# Changing a minibinder against an Avibacterium glycosyltransferase

The target, from a glycosyltransferase family 2 protein of Avibacterium paragallinarum: MKFSIIIPFYQAEHHILVSLTSCLNQTYQNFEAIFIDDGSTDNTSSIIESYMVSEPRIKLFKHPKNMGTFWARKTGIEAATGEYILFFRFR

The starting 86-residue minibinder: EEVEKEIYFYVGDDDEEDAKEEAKKIIEKMKEYFKKNGIPAEDYEIRYEEYDEDNRTLVMVIRFKNSPAPLNLLSIVINAIVEAEQ

Backbone model:
């Protein structure tokens, strides 16, 4: 079974490495990690993009502006190919 | 500072009570795995947040008190789901 891990974020440059590390250190290999940038203006997406070079299971989708958690989750669901979907949100 | 992670899963079922029952199985397995990993029950809280009828999704929140969330949290959640489906 495949898991789709959906991580919506906004202005998360100080937290995003925890999310990336959690995905990369997890022991079940059949997953995709779908990061949804909800219009960030900081370095969060650049950090994620640097990991995508060597990790094809990481995917990034960007909104042109902040649209809110509901729409970020919807973007992630539409991109998901996994049988199970998990959503992570940092506060 | 507390770190909260919002966890929910897609249930291919139109019934909120069926989603809650599946979540109970997953939560029980998560608690077992937290205990096995030396994380005492007082260090975290797991709650139902809401059921989204439109997306047929149950939203759960895991909050870690007094310490950061464990780095293996995703492994714990995924293994709990896998075992609950057996």
């Amino acid at each position: 079974m495949k898991f789709s891990i959906i991580i919506p974020f906004y202005q998360a440059e100080h937290h995003i490495l925890v999310s990336l590390t959690s995905c990369l250190n997890q022991t079940y290999q059949n997953f995709e990690a779908i990061f949804i940038d909800d219009g960030s203006t900081d370095n969060t997406s650049s950090i994620i993009e640097s990991y995508m070079v060597s990790e094809p299971r990481i995917k990034l989708f960007k909104h042109p502006k902040n649209m809110g958690t509901f729409w970020a989750r919807k973007t992630g669901i539409e991109a998901a190919t996994g049988e199970y979907i998990l959503f992570f949100r940092f506060r | 500072e507390e770190v909260e992670k919002e966890i929910y899963f897609y249930v291919g079922d139109d019934d909120e009570e069926d989603a809650k029952e599946e979540a109970k199985k997953i939560i029980e397995k998560m608690k077992e795995y937290f205990k096995k990993n030396g994380i005492p029950a007082e260090d975290y809280e797991i709650r139902y947040e809401e059921y989204d009828e439109d997306n047929r999704t149950l939203v759960m929140v895991i909050r870690f008190k007094n310490s950061p969330a464990p780095l293996n949290l995703l492994s714990i959640v995924i293994n709990a789901i896998v075992e609950a489906e057996q």

The site includes the target's strand residues Phe3, Ile5 and Tyr84 to Phe88, helix residues Ser22, Cys23, Arg73 and Ile77, and nearby loops. All structures and binding outcomes here are computed, not measured.

The starting binder has no reliable placement on the target. Each round alters binder residues in the best design so far and is judged against it; only improvements carry forward.

## Round 1: Arg63→Ser + Ile81→Phe

Q: Arg63 lies in strand 3 and Ile81 in helix 2, neither with established contacts. Is Arg63→Ser + Ile81→Phe predicted to be enhancing, neutral or detrimental?

A: Neutral. The binder still finds no dependable pose, so there are no contacts to interpret.

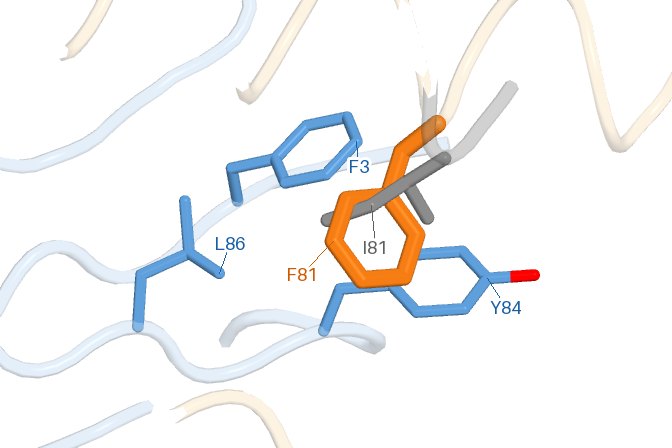
Ile81→Phe with target Phe3, Tyr84 and Leu86; old side chains are gray, new ones orange and target residues blue. The close-ups each come from a single predicted structure, whose polar contacts are dashed; the text goes by what most predictions agree on, which may be fewer bonds.

## Round 2: Glu4→Ser

Q: Glu4 is a loop residue with no known partner. Is Glu4→Ser expected to increase affinity?

A: No; about the same affinity is expected. Removing this negative charge leaves the placement uncertain.

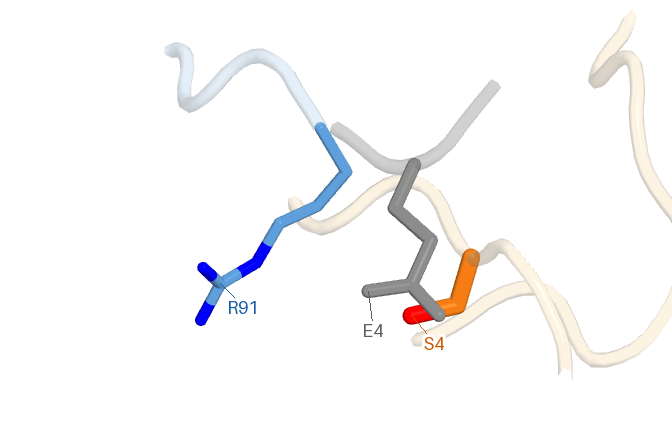
Glu4→Ser with target Arg91.

## Round 3: Leu71→His + Leu74→Met

Q: Loop residue Leu71 and helix 2 residue Leu74 have no established contacts. Is predicted binding lost with Leu71→His + Leu74→Met?

A: No, it is roughly preserved. His71 grazes target Ser22, and Met74 rests against target Ile5, Ser22, Cys23 and Phe88, yet these contacts bring no clear benefit.

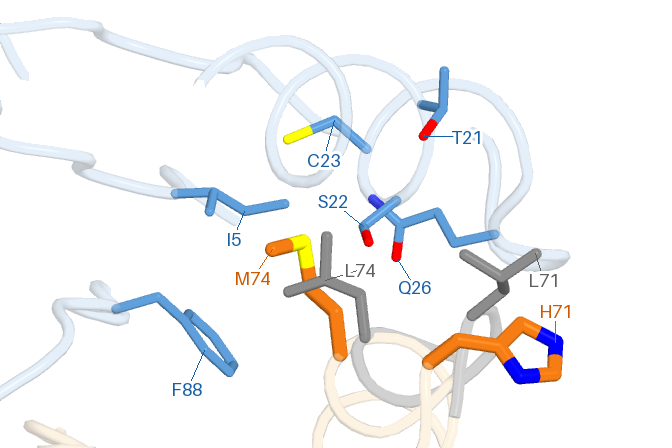
Leu71→His + Leu74→Met with target Ile5, Ser22, Cys23 and Phe88.

## Round 4: Ser75→Asp + Ile81→Met

Q: Both positions lie in helix 2, without defined partners. Is Ser75→Asp + Ile81→Met expected to enhance or reduce affinity?

A: Neither. Asp75 hydrogen-bonds to target Thr27, and Met81 meets target Phe3, Tyr84 and Leu86. Plausible contacts alone evidently need not improve a design.

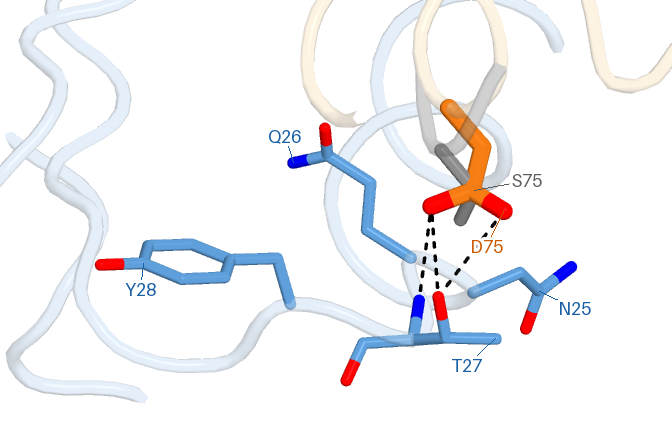
Ser75→Asp with target Gln26, Thr27 and Tyr28.

## Round 5: Arg63→Gln

Q: Strand 3's Arg63 has no assigned contact. If Arg63→Gln were the only difference, would predicted binding remain the same?

A: Yes, about the same. As with serine here, no trustworthy pose emerges, and the starting design stays.

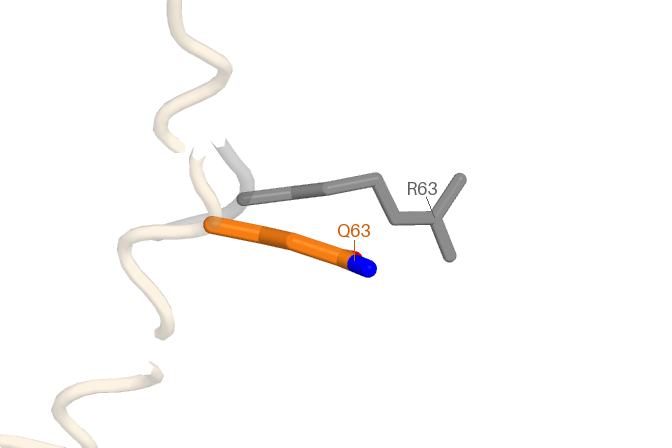
Arg63→Gln, with the old binder laid onto the new pose and no target residue close enough to draw.

## Round 6: Gly12→Arg + Leu71→Phe

Q: Gly12 in strand 1 and Leu71 in a loop lack established partners. How would you classify the predicted effect of Gly12→Arg + Leu71→Phe?

A: Enhancing, and both changes are kept. The binder now has a defined pose: Arg12 brushes target Gly82, Glu83 and Ile85, while Phe71 makes a backbone hydrogen bond with target Ser22. Replacing flexible glycine may steady the strand, though either change could be responsible.

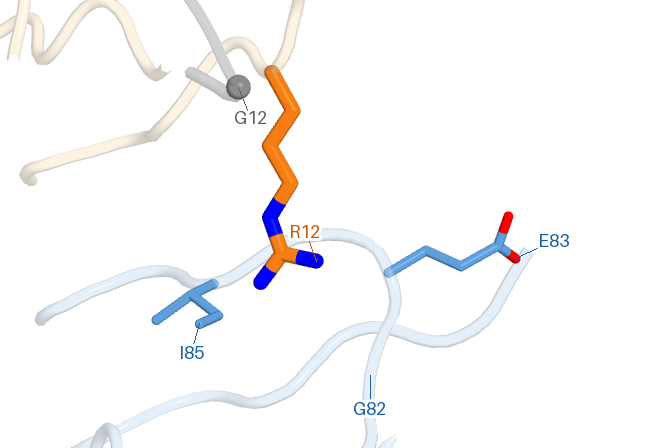
Gly12→Arg with target Gly82, Glu83 and Ile85.

## Round 7: Leu74→Ala + Ile78→Lys + Glu85→Trp

Q: Along helix 2, Leu74 touches target Ile5, Ser22 and Cys23; Ile78 touches target Phe3, Ile5, Tyr28 and Leu86; and Glu85 meets target Met1 and hydrogen-bonds to target Tyr84. Is Leu74→Ala + Ile78→Lys + Glu85→Trp expected to increase affinity?

A: No; a large decrease is expected, and the pose becomes unreliable. Shrinking one hydrophobic side chain and putting a charge in place of another probably spoils the packing, although no change is tested alone.

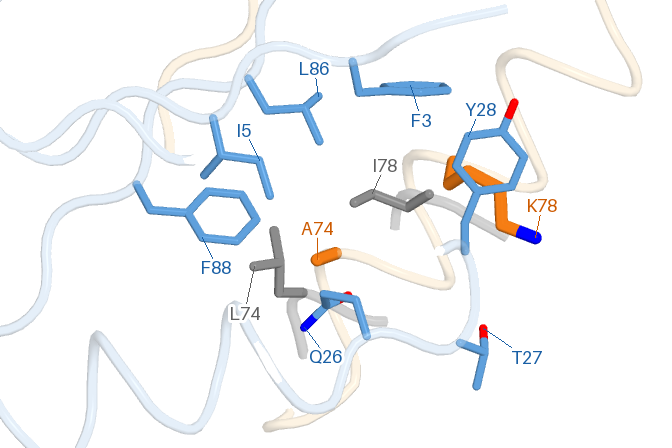
Leu74→Ala + Ile78→Lys with target Phe3, Ile5, Tyr28, Leu86 and Phe88.

## Round 8: Val11→Ile + Thr57→Leu

Q: Val11 in strand 1 and Thr57 in strand 3 make no consistent target contact. Is predicted binding lost with Val11→Ile + Thr57→Leu?

A: No, it is gained, and the pair carries forward. Ile11 reaches target Tyr84, and Leu57 reaches target Ile85. Binder Arg12 also pairs its backbone with target Glu83, though binder Tyr10 leaves target Phe87. The larger hydrophobic side chains likely fill gaps on either side of the target strand.

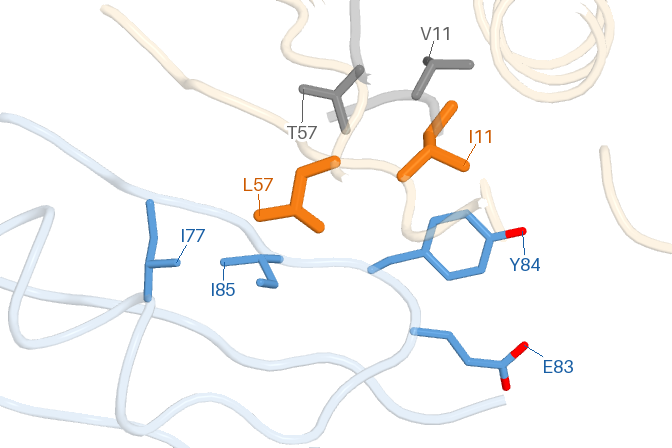
Val11→Ile + Thr57→Leu with target Ile77, Glu83, Tyr84 and Ile85.

## Round 9: Val82→Leu + Glu85→Phe

Q: In helix 2, Val82 sits against target Phe3 and Tyr28, and Glu85 against target Met1 and Tyr84. Is Val82→Leu + Glu85→Phe expected to enhance or reduce affinity?

A: It is expected to reduce it sharply. Leu82 loses target Phe3, while Phe85 loses target Met1 and the hydrogen bond to target Tyr84. The added bulk may displace the helix.

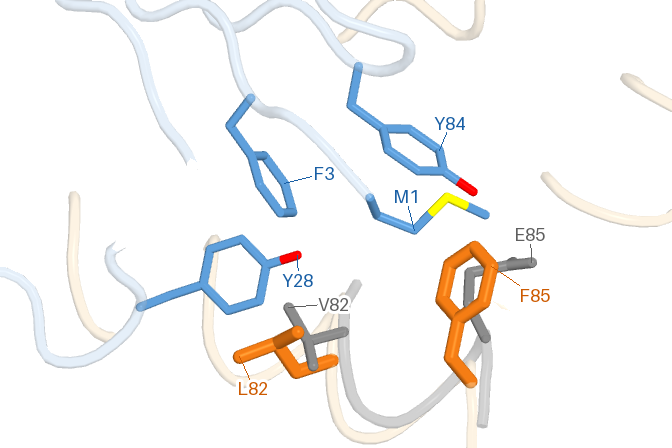
Val82→Leu + Glu85→Phe with target Met1, Phe3, Tyr28 and Tyr84.

## Round 10: Tyr8→Glu + Glu85→Lys

Q: Strand 1's Tyr8 lies against target Arg73 and Phe87, pairing backbones with the latter; Glu85 meets target Met1 and Tyr84. With only Tyr8→Glu + Glu85→Lys, would predicted binding remain the same?

A: No, it would decrease. Glu8 keeps the backbone pairing and forms a salt bridge with target Arg73. Lys85 keeps both neighbors without the hydrogen bond, and binder Arg12 loses its pairing with target Glu83. The salt bridge may be a poor substitute for an aromatic ring.

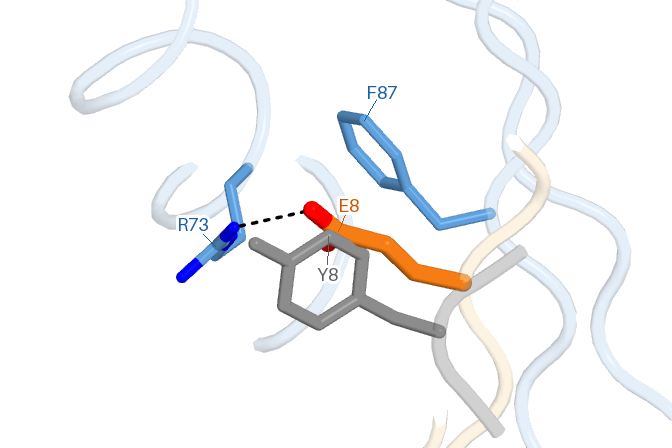
Tyr8→Glu with target Arg73 and Phe87.

## Round 11: Tyr10→Trp + Val77→Ile

Q: Strand 1's Tyr10 covers target Ile77 and Ile85, pairing backbones with the latter; binder Val77, in helix 2, touches target Leu86. Is Tyr10→Trp + Val77→Ile predicted to be enhancing, neutral or detrimental?

A: Detrimental. Both positions keep their contacts, and Trp10 adds target Arg73 and Phe87. The contacts do not explain the decline; crowding is one possibility.

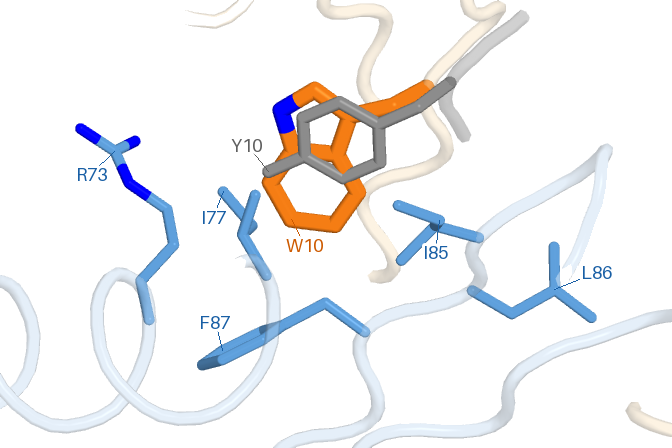
Tyr10→Trp with target Arg73, Ile77, Ile85 and Phe87.

## Round 12: Lys5→Arg + Arg12→Glu

Q: Loop residue Lys5 touches target Phe90. Arg12 hydrogen-bonds to the backbone of target Ala80, Gly82 and Glu83. Is Lys5→Arg + Arg12→Glu expected to increase affinity?

A: No; a steep decrease is expected. Neither new residue holds a contact, and binder Ile11 and Glu22 lose target Tyr84. The likelier cause is Glu12, which cannot replace arginine's side-chain donation to backbone carbonyls and may repel target Glu83.

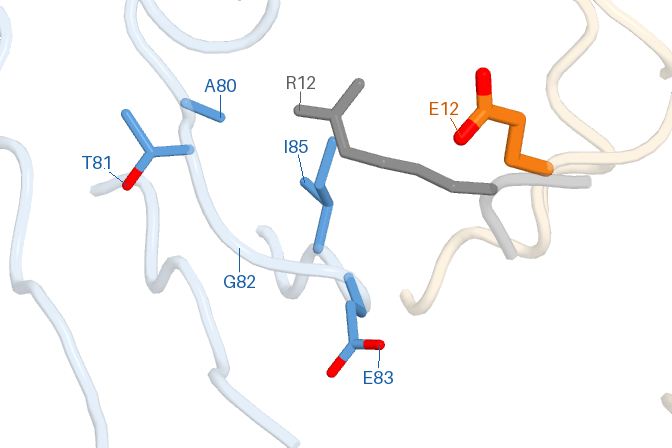
Arg12→Glu with target Ala80, Gly82 and Glu83.

## Round 13: Tyr8→Ser + Ile78→Tyr

Q: Tyr8 contacts target Arg73 and Phe87, while Ile78 nestles among target Phe3, Gln26, Tyr28 and Leu86. Is predicted binding lost with Tyr8→Ser + Ile78→Tyr?

A: Yes, it declines greatly, and no convincing pose remains. Serine probably covers too little surface, tyrosine may overfill the space at 78, or both.

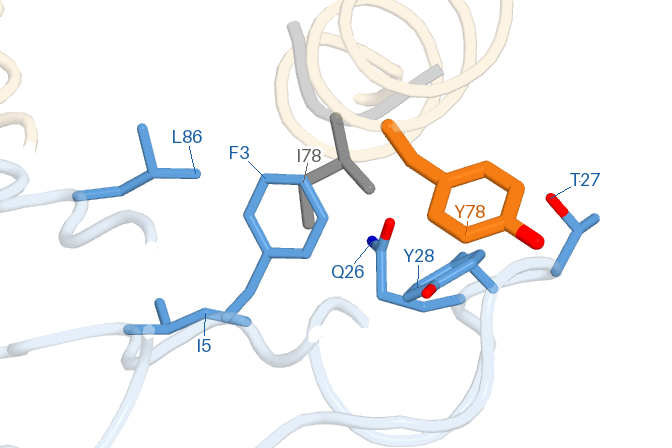
Ile78→Tyr, laid onto the earlier design's pose, with target Phe3, Gln26, Tyr28 and Leu86.

## Round 14: Glu85→Lys

Q: Glu85, near the end of helix 2, touches target Met1 and hydrogen-bonds to target Tyr84. Is Glu85→Lys alone expected to enhance or reduce affinity?

A: It is expected to enhance it, and is kept. Lys85 retains target Met1, which binder Val82 now also touches, so the hydrogen bond appears dispensable. A slender, flexible chain may let the helix settle. This also points to Tyr8→Glu as the harmful change in round 10.

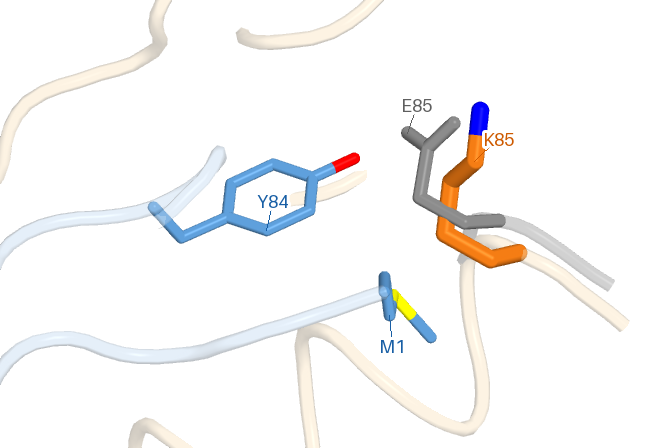
Glu85→Lys with target Met1 and Tyr84.

## Round 15: Glu6→Pro + Phe9→Leu

Q: Loop residue Glu6 has no stable partner, and strand 1's Phe9 only skims target Ile85 and Leu86. With just Glu6→Pro + Phe9→Leu, would predicted binding remain the same?

A: No, it would increase, so both stay. Leu9 settles against target Leu86, while Pro6 makes no lasting contact. Binder Tyr10 gains a hydrogen bond to target Arg73, and binder Lys5 replaces Glu4 beside target Arg89, at the cost of a salt bridge. Leucine may fit better, or proline may stiffen the approach to the strand.

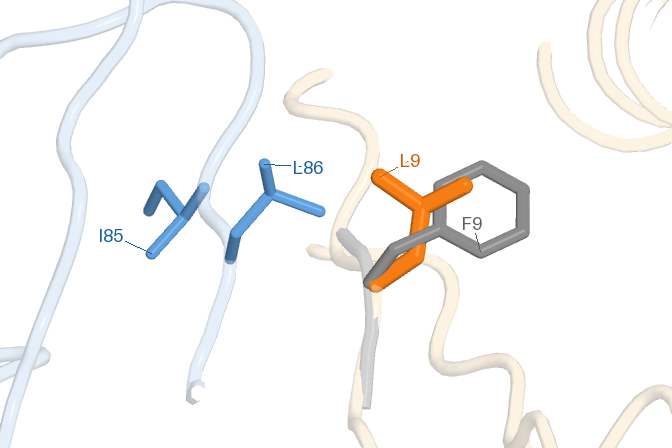
Phe9→Leu with target Ile85 and Leu86.

## Round 16: Ser67→Arg + Ala69→Thr + Pro70→Gly

Q: None of these loop residues consistently touches the target. How would you classify the predicted effect of Ser67→Arg + Ala69→Thr + Pro70→Gly?

A: Enhancing, and all three carry forward. Arg67 hydrogen-bonds to the backbone of target Arg89, while Thr69 and Gly70 stay out of contact. Arginine's reach may explain the gain, but so might a reshaped loop.

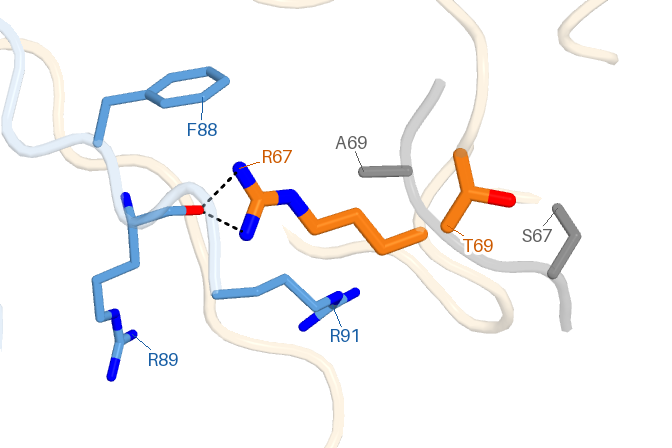
Ser67→Arg + Ala69→Thr, with the old binder laid onto the new pose, beside target Phe88, Arg89 and Arg91.

## Round 17: Glu1→Gly + Pro6→Ser + Arg67→Trp

Q: Among these loop residues, Glu1 has no regular partner, Pro6 now grazes target Phe87 and Arg89, and Arg67 bonds to the backbone of target Arg89. Is Glu1→Gly + Pro6→Ser + Arg67→Trp expected to increase affinity?

A: No; a large decrease is expected. Gly1 stays clear and Ser6 just brushes target Phe87. Trp67 leans on target Phe88 but loses the hydrogen bond. That loss, or a looser backbone without proline, may be responsible.

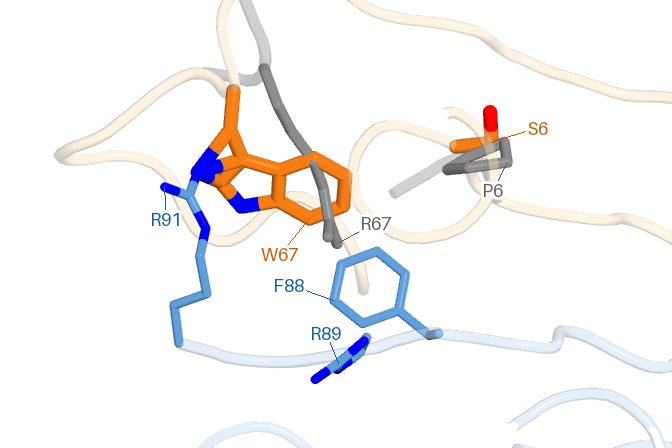
Pro6→Ser + Arg67→Trp with target Phe88, Arg89 and Arg91.

## What this target wants

The best design overall comes from round 16 and combines the changes of rounds 6, 8, 14, 15 and 16. It has a confidently modelled interface and is predicted to bind far better than the start.

Its sequence: EEVEKPIYLYIRDDDEEDAKEEAKKIIEKMKEYFKKNGIPAEDYEIRYEEYDEDNRLLVMVIRFKNRPTGFNLLSIVINAIVEAKQ

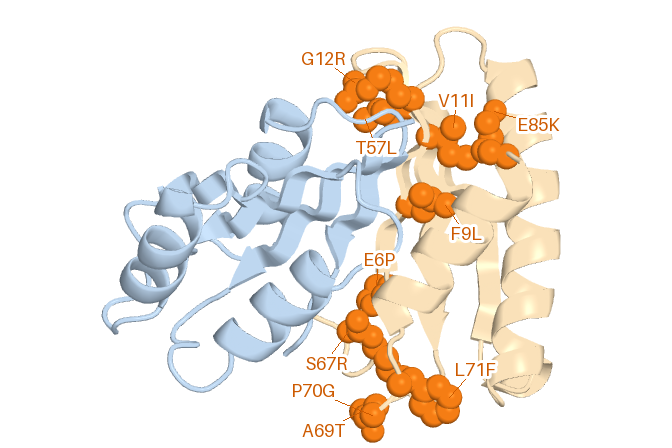
The whole final complex, with the target pale blue, the binder pale orange and side chains that differ from the start as orange spheres.

The predictions favor a binder strand that pairs with the target's, through binder Tyr8, Tyr10 and Arg12 opposite target Phe87, Ile85 and Glu83. Both tyrosines provide aromatic packing and hydrogen bonds to target Arg73. Aliphatic binder Leu9, Ile11 and Leu57 add packing, while binder Arg12 and Arg67 reach the target's backbone at either end.

On helix 2, they favor medium-sized hydrophobic side chains: binder Leu73, Leu74, Val77, Ile78, Ile81 and Val82 cover target Phe3, Ile5, Leu86 and Phe88, with lysine at binder position 85 beside target Met1.

They disfavor glutamate at binder position 8. More tentatively, since these changes came in combinations, they argue against serine at 8, glutamate at 12, alanine at 74, charge at 78, and extra bulk at 10, 67, 77, 78, 82 or 85.